# Nanobody variants against DinB

The target is the damage-inducible protein DinB from Salisediminibacterium.

Target sequence: MYRRINDFRLDWLASVNKAEQVIDTITDETMDQAMEAGHNTLGSLAWHLTQSAFGIGRMLEVPVKPPAAEEQPKTAEELLAHYHNTAESLELGILQHVKDDMLEDRVHFAGEEMAKGQLLRMIIDHQTHHIGQMTVLLRQAGLKVPGIMGPTKEDIEAKRAQSH

Starting nanobody, numbered sequentially along the chain: QVQLVETGGGLVQAGGSLRLSCAASGNILSILVMGWFRQAPGKQRELVAAIIDFEITNYADSVKGRFTISRDNTKGSVYLQMNSLKPEDTAVYYCAALGWSSRTNEFDYWGRGTQVTVSS

Modelled complex:
């Protein structure tokens, strides 16, 4: 649970930067990559991050712009653009409307009651989880995985090549 | 789009148990909250239990300590374990879901319902 909005702000900025790096590696050709048929794809996970950023803003009762599309975008460029716009809208809405003394205030949605600080923690954990799923699918698609939580094999190999 | 299908209803003696299942299909990833409602003849539909992705649960006061909502992470299913059943638990039970992209904070998706009958 967040008890200071500035702690969330710093975590959100870092989480969004990581999400955008992972989404930016998706191509139109790899968007349907999944573990196997019937499972989540790179495209569906990226779109879900956009939808969840909007959904958290709605539950927090802060102004956030809904994604302009109602279904998963057909291009990788549109996937990234929608995520960027929605994540930025959420950040601005929270910074303008949520103060430290509100973080213990409760909101109600669909039979649930949660503190605002709990919801803010939930979106950070939610993004981290799905970013992790996406890095595995990028490897399966043969794409270069960005260094999210440390150097990748590609980063280490590039360093070795430079030393020779 | 999400589709919800309830199973596990039936006739049971007072003091007995039933387990309801709700299978979700379609865009399961889009589901934020799943819940159970019930409606007895001549009464309004009432929330019984709800659960979100992080296993945060809520229960109606009338079922606390007797009913347990749970989620199967591998199947995308939600369950309602109903113990110590009473005649007043007799109702049609509905599965419901709220999506991440919904424009409201109210349940968007509904199943057709399953009958639970508790005899004296």
């Amino acid at each position: 649970m967040y008890r200071r909005i500035n702690d969330f702000r710093l975590d959100w900025l870092a989480s969004v930067n990581k999400a955008e790096q992972v989404i930016d590696t998706i191509t139109d050709e790899t968007m349907d990559q999944a573990m196997e048929a019937g499972h989540n794809t790179l495209g569906s996970l990226a779109w879900h991050l956009t939808q969840s950023a909007f959904g958290i803003g709605r539950m927090l009762e802060v102004p956030v712009k809904p994604p302009a599309a109602e279904e998963q975008p057909k291009t990788a460029e549109e996937l990234l653009a929608h995520y960027h716009n929605t994540a930025e809208s959420l950040e601005l809405g929270i910074l303008q409307h949520v103060k430290d003394d509100m973080l213990e205030d409760r909101v109600h949605f669909a039979g649930e009651e949660m503190a605002k600080g709990q919801l803010l923690r939930m979106i950070i954990d939610h993004q981290t989880h799905h970013i992790g799923q996406m890095t595995v699918l990028l490897r399966q698609a043969g794409l270069k995985v960005p260094g999210i939580m440390g150097p990748t094999k590609e980063d280490i190999e590039a360093k070795r090549a430079q030393s020779h | 789009q999400v589709q919800l299908v309830e199973t596990g209803g039936g006739l049971v003696q007072a003091g007995g148990s039933l387990r309801l299942s709700c299978a979700a299909s379609g865009n399961i990833l889009s589901i934020l909250v799943m819940g159970w409602f019930r409606q007895a003849p001549g009464k309004q539909r009432e929330l019984v239990a709800a659960i979100i992705d992080f296993e945060i649960t809520n229960y109606a006061d009338s079922v606390k300590g007797r009913f347990t909502i749970s989620r199967d992470n591998t199947k995308g299913s939600v369950y309602l374990q109903m113990n110590s059943l009473k005649p007043e638990d007799t109702a049609v039970y509905y599965c419901a879901a709220l999506g991440w992209s919904s424009r409201t904070n109210e349940f968007d998706y509904w199943g057709r319902g399953t009958q639970v009958t508790v005899s004296s």

All structures and binding changes here are computed, and none is confirmed by measurement.

## 1. Position 103

Think of histidine in place of the binder's Arg103 as a neutral edit for predicted binding. Both CDR3 side chains rest against the target's Phe54 and Pro66, which suggests this contact needs no arginine. The starting design remains the running best.

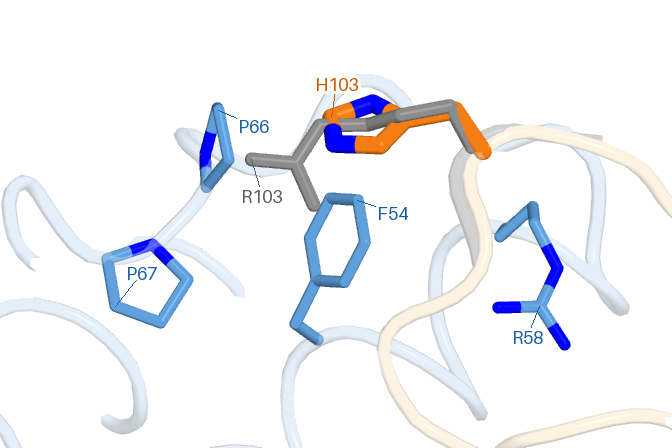
Histidine in place of Arg103 near the target's Phe54 and Pro66, with the old side chain gray, the new one orange and target residues blue. Each close-up shows one of several predicted models, with close polar atoms joined by dashes; a bond that most other predictions lack is treated as absent in the text.

## 2. Positions 53, 54 and 105

Once glycine in place of Asp53, glutamate in place of Phe54 and isoleucine in place of Asn105 are introduced, the predicted interaction is severely undermined. No reliable binding mode emerges. The binder's Phe54 originally lies against the target's Met122, Asp125 and His126, while its Asn105 hydrogen-bonds to the target's Arg58. Either loss could matter, and all three edits are dropped.

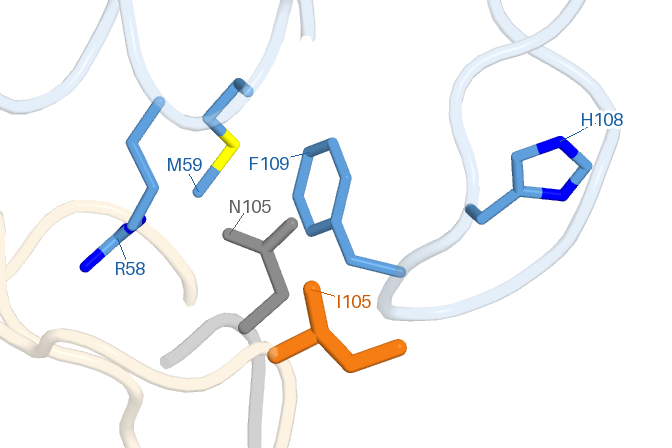
Isoleucine in place of Asn105, with the target's Arg58 and Phe109.

## 3. Position 52

It is glutamine in place of Ile52 that is being evaluated, and the variant is predicted to bind about as tightly as the running best. This CDR2 residue stays against the target's Glu112 and trades Met114 for Phe109. A neutral polar side chain seems tolerable, but Ile52 stays.

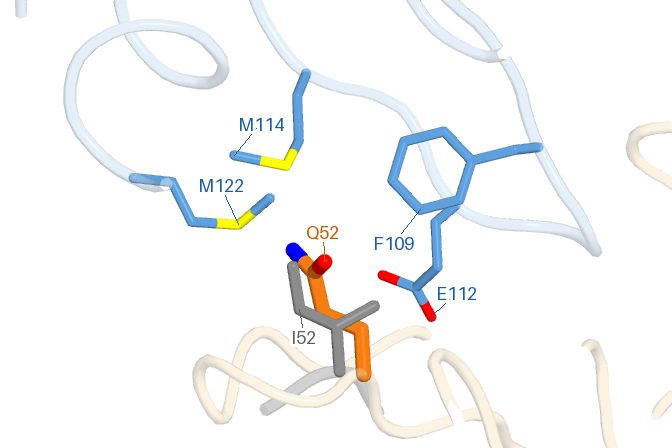
Glutamine in place of Ile52, with the target's Phe109, Glu112 and Met114.

## 4. Position 32

In the variant with valine in place of Leu32, predicted recognition of the target is improved. Both CDR1 side chains touch the target's Met59. Elsewhere, the binder's Ile52 gains contact with the target's Met122 and a backbone hydrogen bond to its Glu112, so the smaller residue may let neighboring loops settle closer. This becomes the running best.

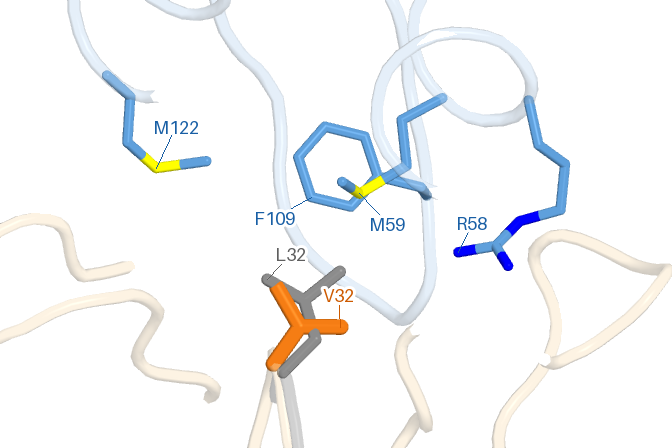
Valine in place of Leu32, with the target's Met59 and Phe109.

## 5. Position 29

Think of aspartate in place of Leu29 as a large downgrade to predicted binding. Leucine lies against the target's His48, whereas aspartate holds it only through a backbone hydrogen bond. CDR2 also loses its backbone bonds to the target's Glu112. Replacing a hydrophobic contact with a charge is probably costly here, and Leu29 stays.

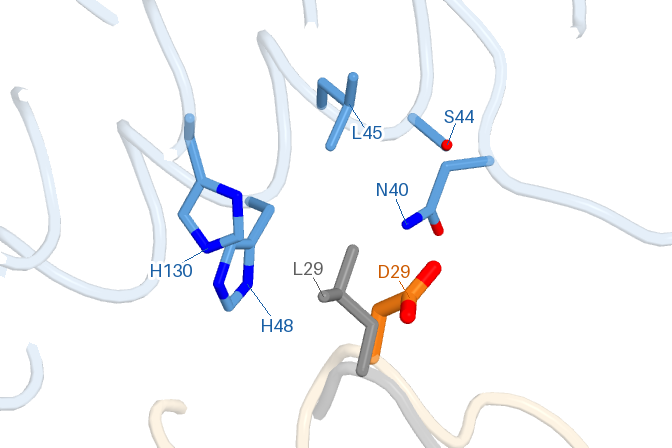
Aspartate in place of Leu29, with the target's Asn40 and His48.

## 6. Position 33

Once leucine in place of Val33 is introduced, the modelled interaction is weakened. Both touch the target's Phe109, Ala110 and Glu112, but the binder's Ile51 and Ile52 lose their backbone hydrogen bonds to that glutamate. The extra bulk may push CDR2 away, and Val33 is kept.

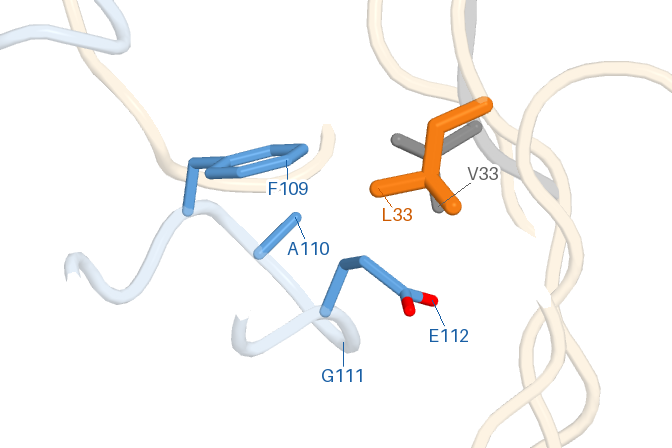
Leucine in place of Val33, with the target's Phe109, Ala110 and Glu112.

## 7. Position 52

It is lysine in place of Ile52 that is being evaluated, and the variant is a looser predicted binder than the running best. Lysine loses the target's Met122 and the backbone bond to its Glu112, with no salt bridge in return. Since glutamine is tolerated, a charge beside the target's Phe109 and Met114 may be the problem. Ile52 stays.

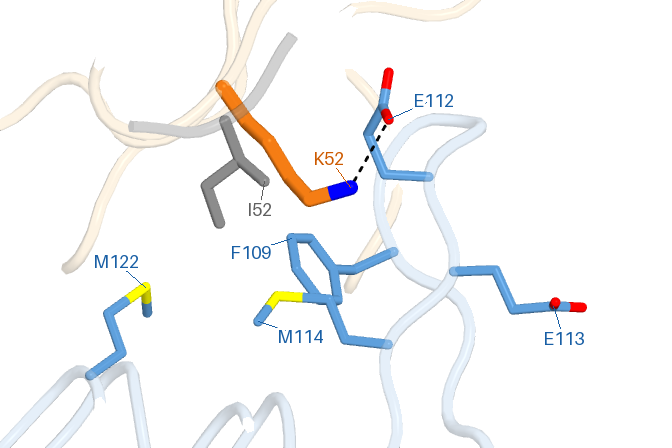
Lysine in place of Ile52, with the target's Phe109, Glu112, Met114 and Met122.

## 8. Positions 29, 104 and 105

In the variant with aspartate in place of Leu29, aspartate in place of Thr104 and glycine in place of Asn105, predicted recognition is far poorer. The binder finds no dependable placement. In the running best, Thr104 and Asn105 both hydrogen-bond to the target's Arg58. Aspartate at 29 is damaging alone, so the CDR3 edits cannot be judged here. None is kept.

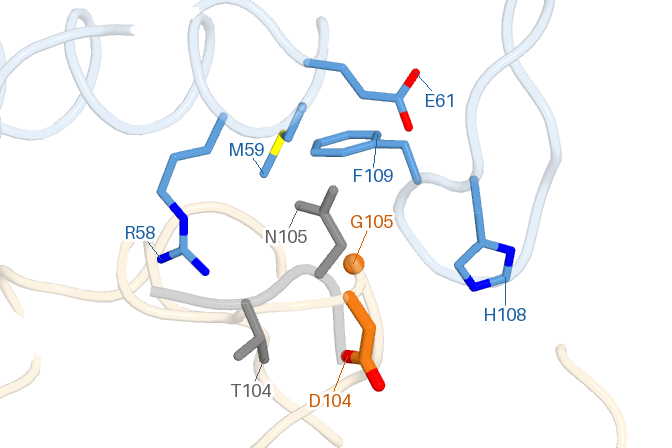
Glycine in place of Asn105 and aspartate in place of Thr104, with the target's Arg58 and Phe109.

## 9. Position 30

Think of aspartate in place of Ser30 as an upgrade to predicted binding. Serine makes no lasting contact from CDR1, and aspartate only grazes the target's His48 and Gln51. The binder's Leu29 regains the target's Asn40, and its Trp100 reaches the target's Met122. The benefit may be electrostatic or indirect. Asp30 joins Val32 in the running best.

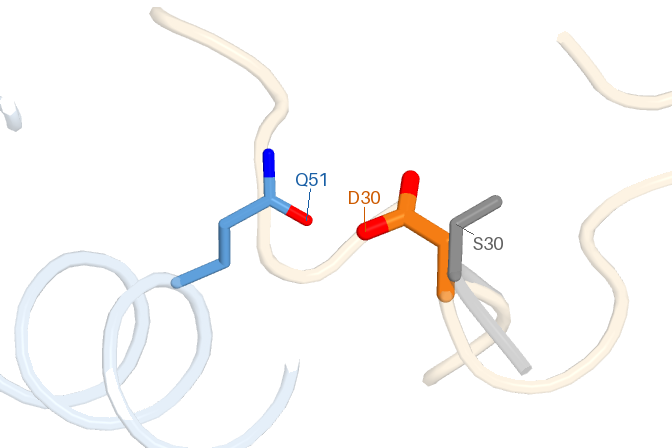
Aspartate in place of Ser30, with the target's Gln51.

## 10. Positions 56, 104 and 105

Once proline in place of Ile56, serine in place of Thr104 and aspartate in place of Asn105 are introduced, the predicted interaction is undermined. Proline gives up the target's Met114, while serine keeps the backbone bond to its Arg58. Aspartate forms a salt bridge with that arginine but loses asparagine's bond to its backbone. The new ion pair does not rescue the combination, which is dropped.

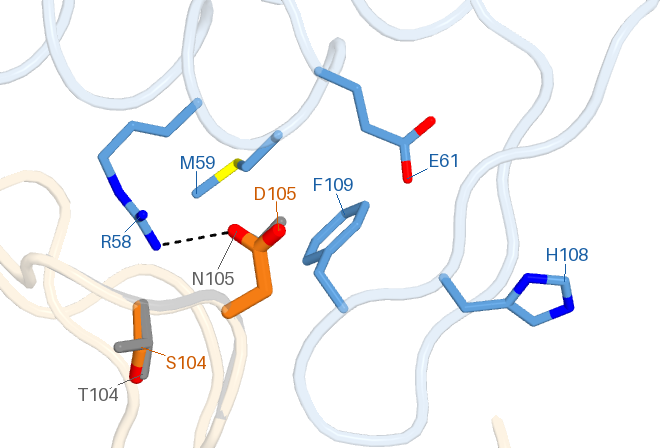
Aspartate in place of Asn105 and serine in place of Thr104, with the target's Arg58 and Phe109.

## 11. Positions 29, 32 and 98

Under evaluation are aspartate in place of Leu29, leucine in place of Val32 and phenylalanine in place of Leu98, and the variant is a far looser predicted binder. Aspartate hydrogen-bonds to the target's Asn40, leucine still touches its Met59, and phenylalanine adds Met59 to existing contacts with its Phe109 and Ala110. The first two residues are each less favorable in single comparisons, leaving phenylalanine's effect unknown. The running best is unchanged.

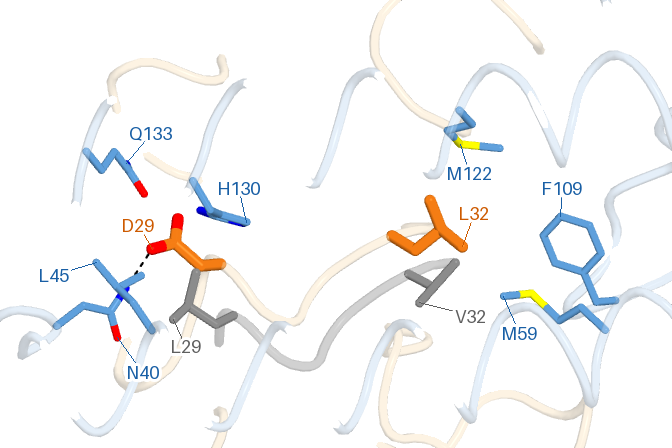
Aspartate in place of Leu29 and leucine in place of Val32, with the target's Asn40, Met59 and His130.

## 12. Positions 57, 99 and 107

In the variant with alanine in place of Thr57, leucine in place of Gly99 and serine in place of Phe107, predicted recognition is improved. Position 57 still only brushes the target's Glu112, position 99 keeps its backbone bond to the target's Arg58, and position 107 nearly lets go of the target's Ala110. These contacts do not explain the gain, and no edit can be singled out. All three enter the running best.

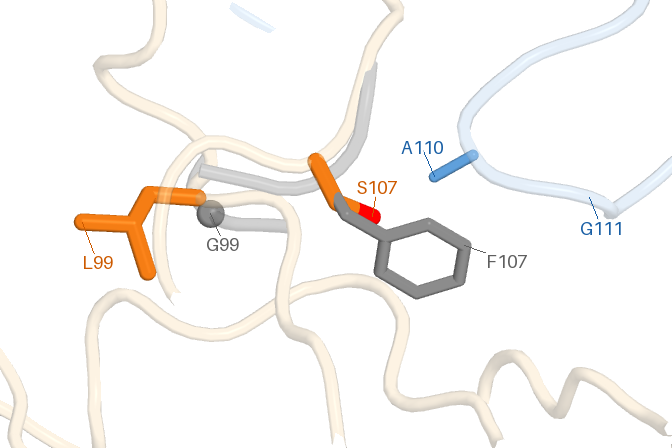
Leucine in place of Gly99 and serine in place of Phe107, with the target's Ala110 and Gly111.

## 13. Positions 99, 101 and 102

Think of methionine in place of Leu99, threonine in place of Ser101 and glycine in place of Ser102 as a large downgrade to predicted binding. No convincing complex forms. In the running best, Ser101 touches the target's Gln51, and the backbones of Leu99 and Ser102 bond to its Arg58. The edits may together disturb the shape of CDR3, and they are discarded.

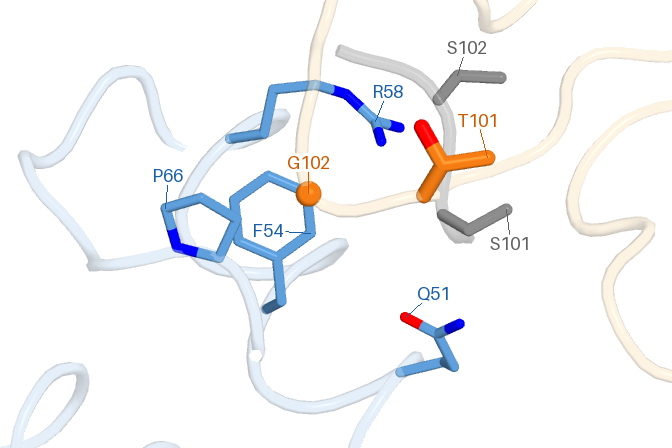
Threonine in place of Ser101 and glycine in place of Ser102, laid onto the earlier design's pose beside the target's Gln51 and Arg58.

## 14. Position 30

Once asparagine in place of Asp30 is introduced, the predicted interaction is sharply weakened. Both merely skim the target's Gln51, so direct contacts do not account for the drop. With aspartate favored over both serine and the similarly shaped asparagine, its negative charge is the likely asset. Asp30 stays.

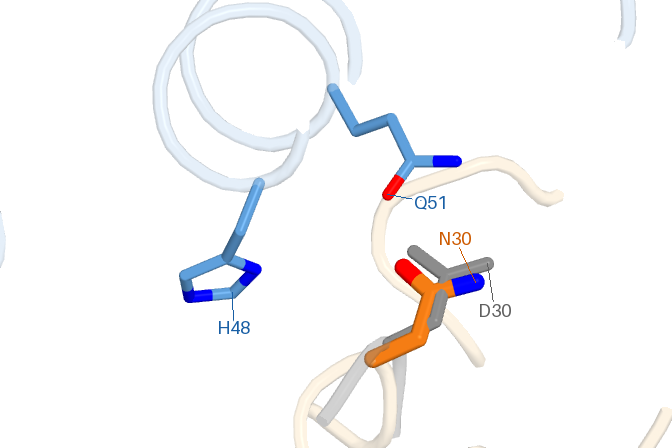
Asparagine in place of Asp30, with the target's His48 and Gln51.

## 15. Position 104

It is serine in place of Thr104 that is being evaluated, and the variant is expected to bind about as tightly as the running best. The bond to the target's Arg58 comes from the backbone and persists, so threonine's methyl group seems dispensable. This points to the other two edits for the loss in variant 10. Thr104 stays.

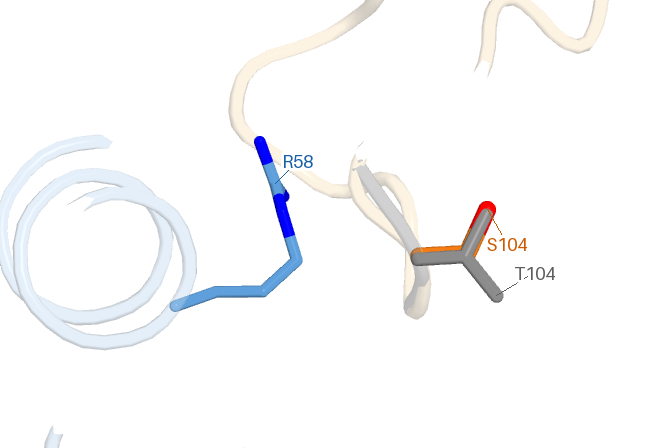
Serine in place of Thr104, with the target's Arg58.

## 16. Positions 50, 58 and 105

In the variant with tyrosine in place of Ala50, aspartate in place of Asn58 and arginine in place of Asn105, predicted recognition is far poorer. Tyrosine loses alanine's close fit against the target's Gly111 and Glu112, and aspartate loses the hydrogen bond to that glycine's backbone. Arginine bridges to the target's Glu61 and bonds to its His108 backbone, but abandons its Arg58, Phe109 and Ala110. The blame cannot be divided, and none is kept.

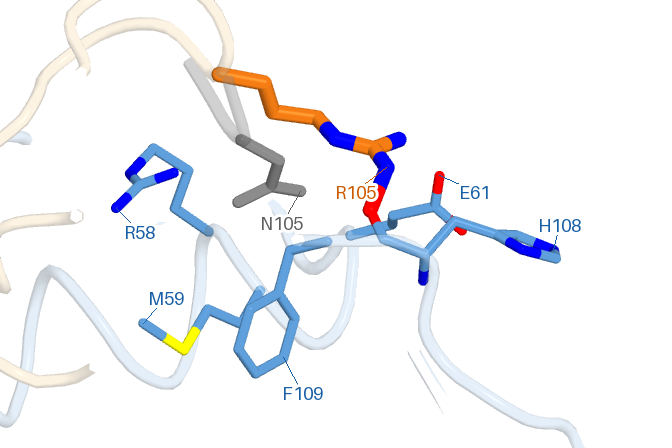
Arginine in place of Asn105, with the target's Arg58, Glu61 and His108.

## 17. Position 105

Think of glycine in place of Asn105 as a large downgrade to predicted binding. Asparagine hydrogen-bonds to the target's Arg58, rests on its Phe109 and pairs backbone to backbone with its Ala110. Glycine retains only a faint touch on that arginine, and CDR2 contacts loosen too. Asn105 appears to anchor the loop, and it stays.

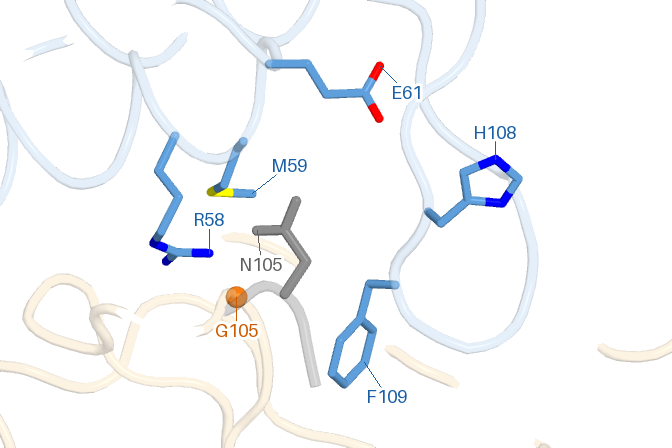
Glycine in place of Asn105, with the target's Arg58 and Phe109.

## 18. Position 51

Once arginine in place of Ile51 is introduced, the predicted interaction is about the same as in the running best. Both CDR2 residues hardly reach the target's Glu112, and no salt bridge forms, so a nearby opposite charge seems insufficient by itself. Ile51 stays.

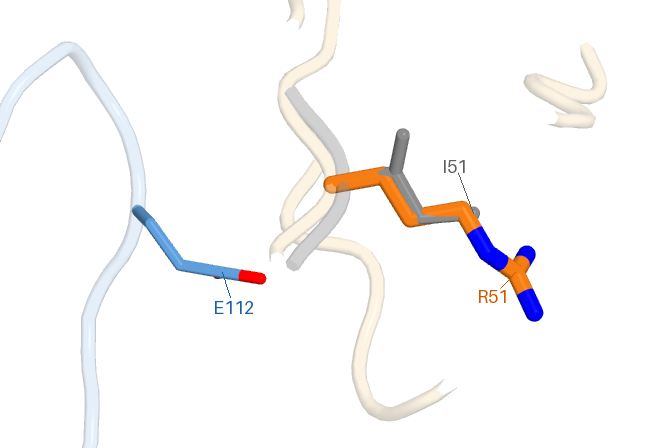
Arginine in place of Ile51, with the target's Glu112.

## The final design

Variant 12 is the overall best, carrying Asp30, Val32, Ala57, Leu99 and Ser107. It is predicted to bind far better than the starting design, with a confidently modelled interface.

Final sequence: QVQLVETGGGLVQAGGSLRLSCAASGNILDIVVMGWFRQAPGKQRELVAAIIDFEIANYADSVKGRFTISRDNTKGSVYLQMNSLKPEDTAVYYCAALLWSSRTNESDYWGRGTQVTVSS

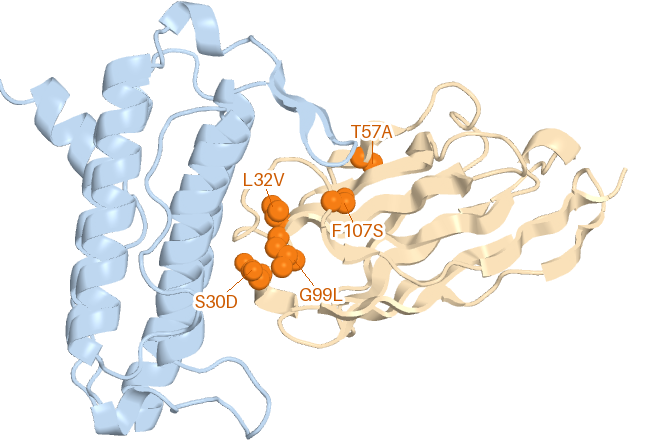
The final complex, with the target pale blue, the binder pale orange and side chains that differ from the start as orange spheres.

## What this target wants from a binder

The predictions favor a CDR3 that surrounds the target's Arg58 with backbone hydrogen bonds from positions 99, 100, 102 and 104. The binder's Asn105 links that arginine to the target's Phe109 and Ala110, and every variant replacing it fares worse. The binder's Trp100, never varied, lies across the target's helices, touching His48, Ile56, Met59 and His126 among others.

In CDR1, the predictions favor hydrophobic leucine at 29, a negative charge at 30, and valine over leucine at 32 and 33. In CDR2, they favor an uncharged residue at 52, with Ala50 and Asn58 retained against the target's Gly111 and Glu112, though those two are only changed in combination. Positions 51, 103 and 104 tolerate the single substitutions tried.

The predictions argue against aspartate at 29, lysine at 52, neutralizing Asp30, and giving up the hydrogen bonds of Asn105, even in combinations that gain a salt bridge.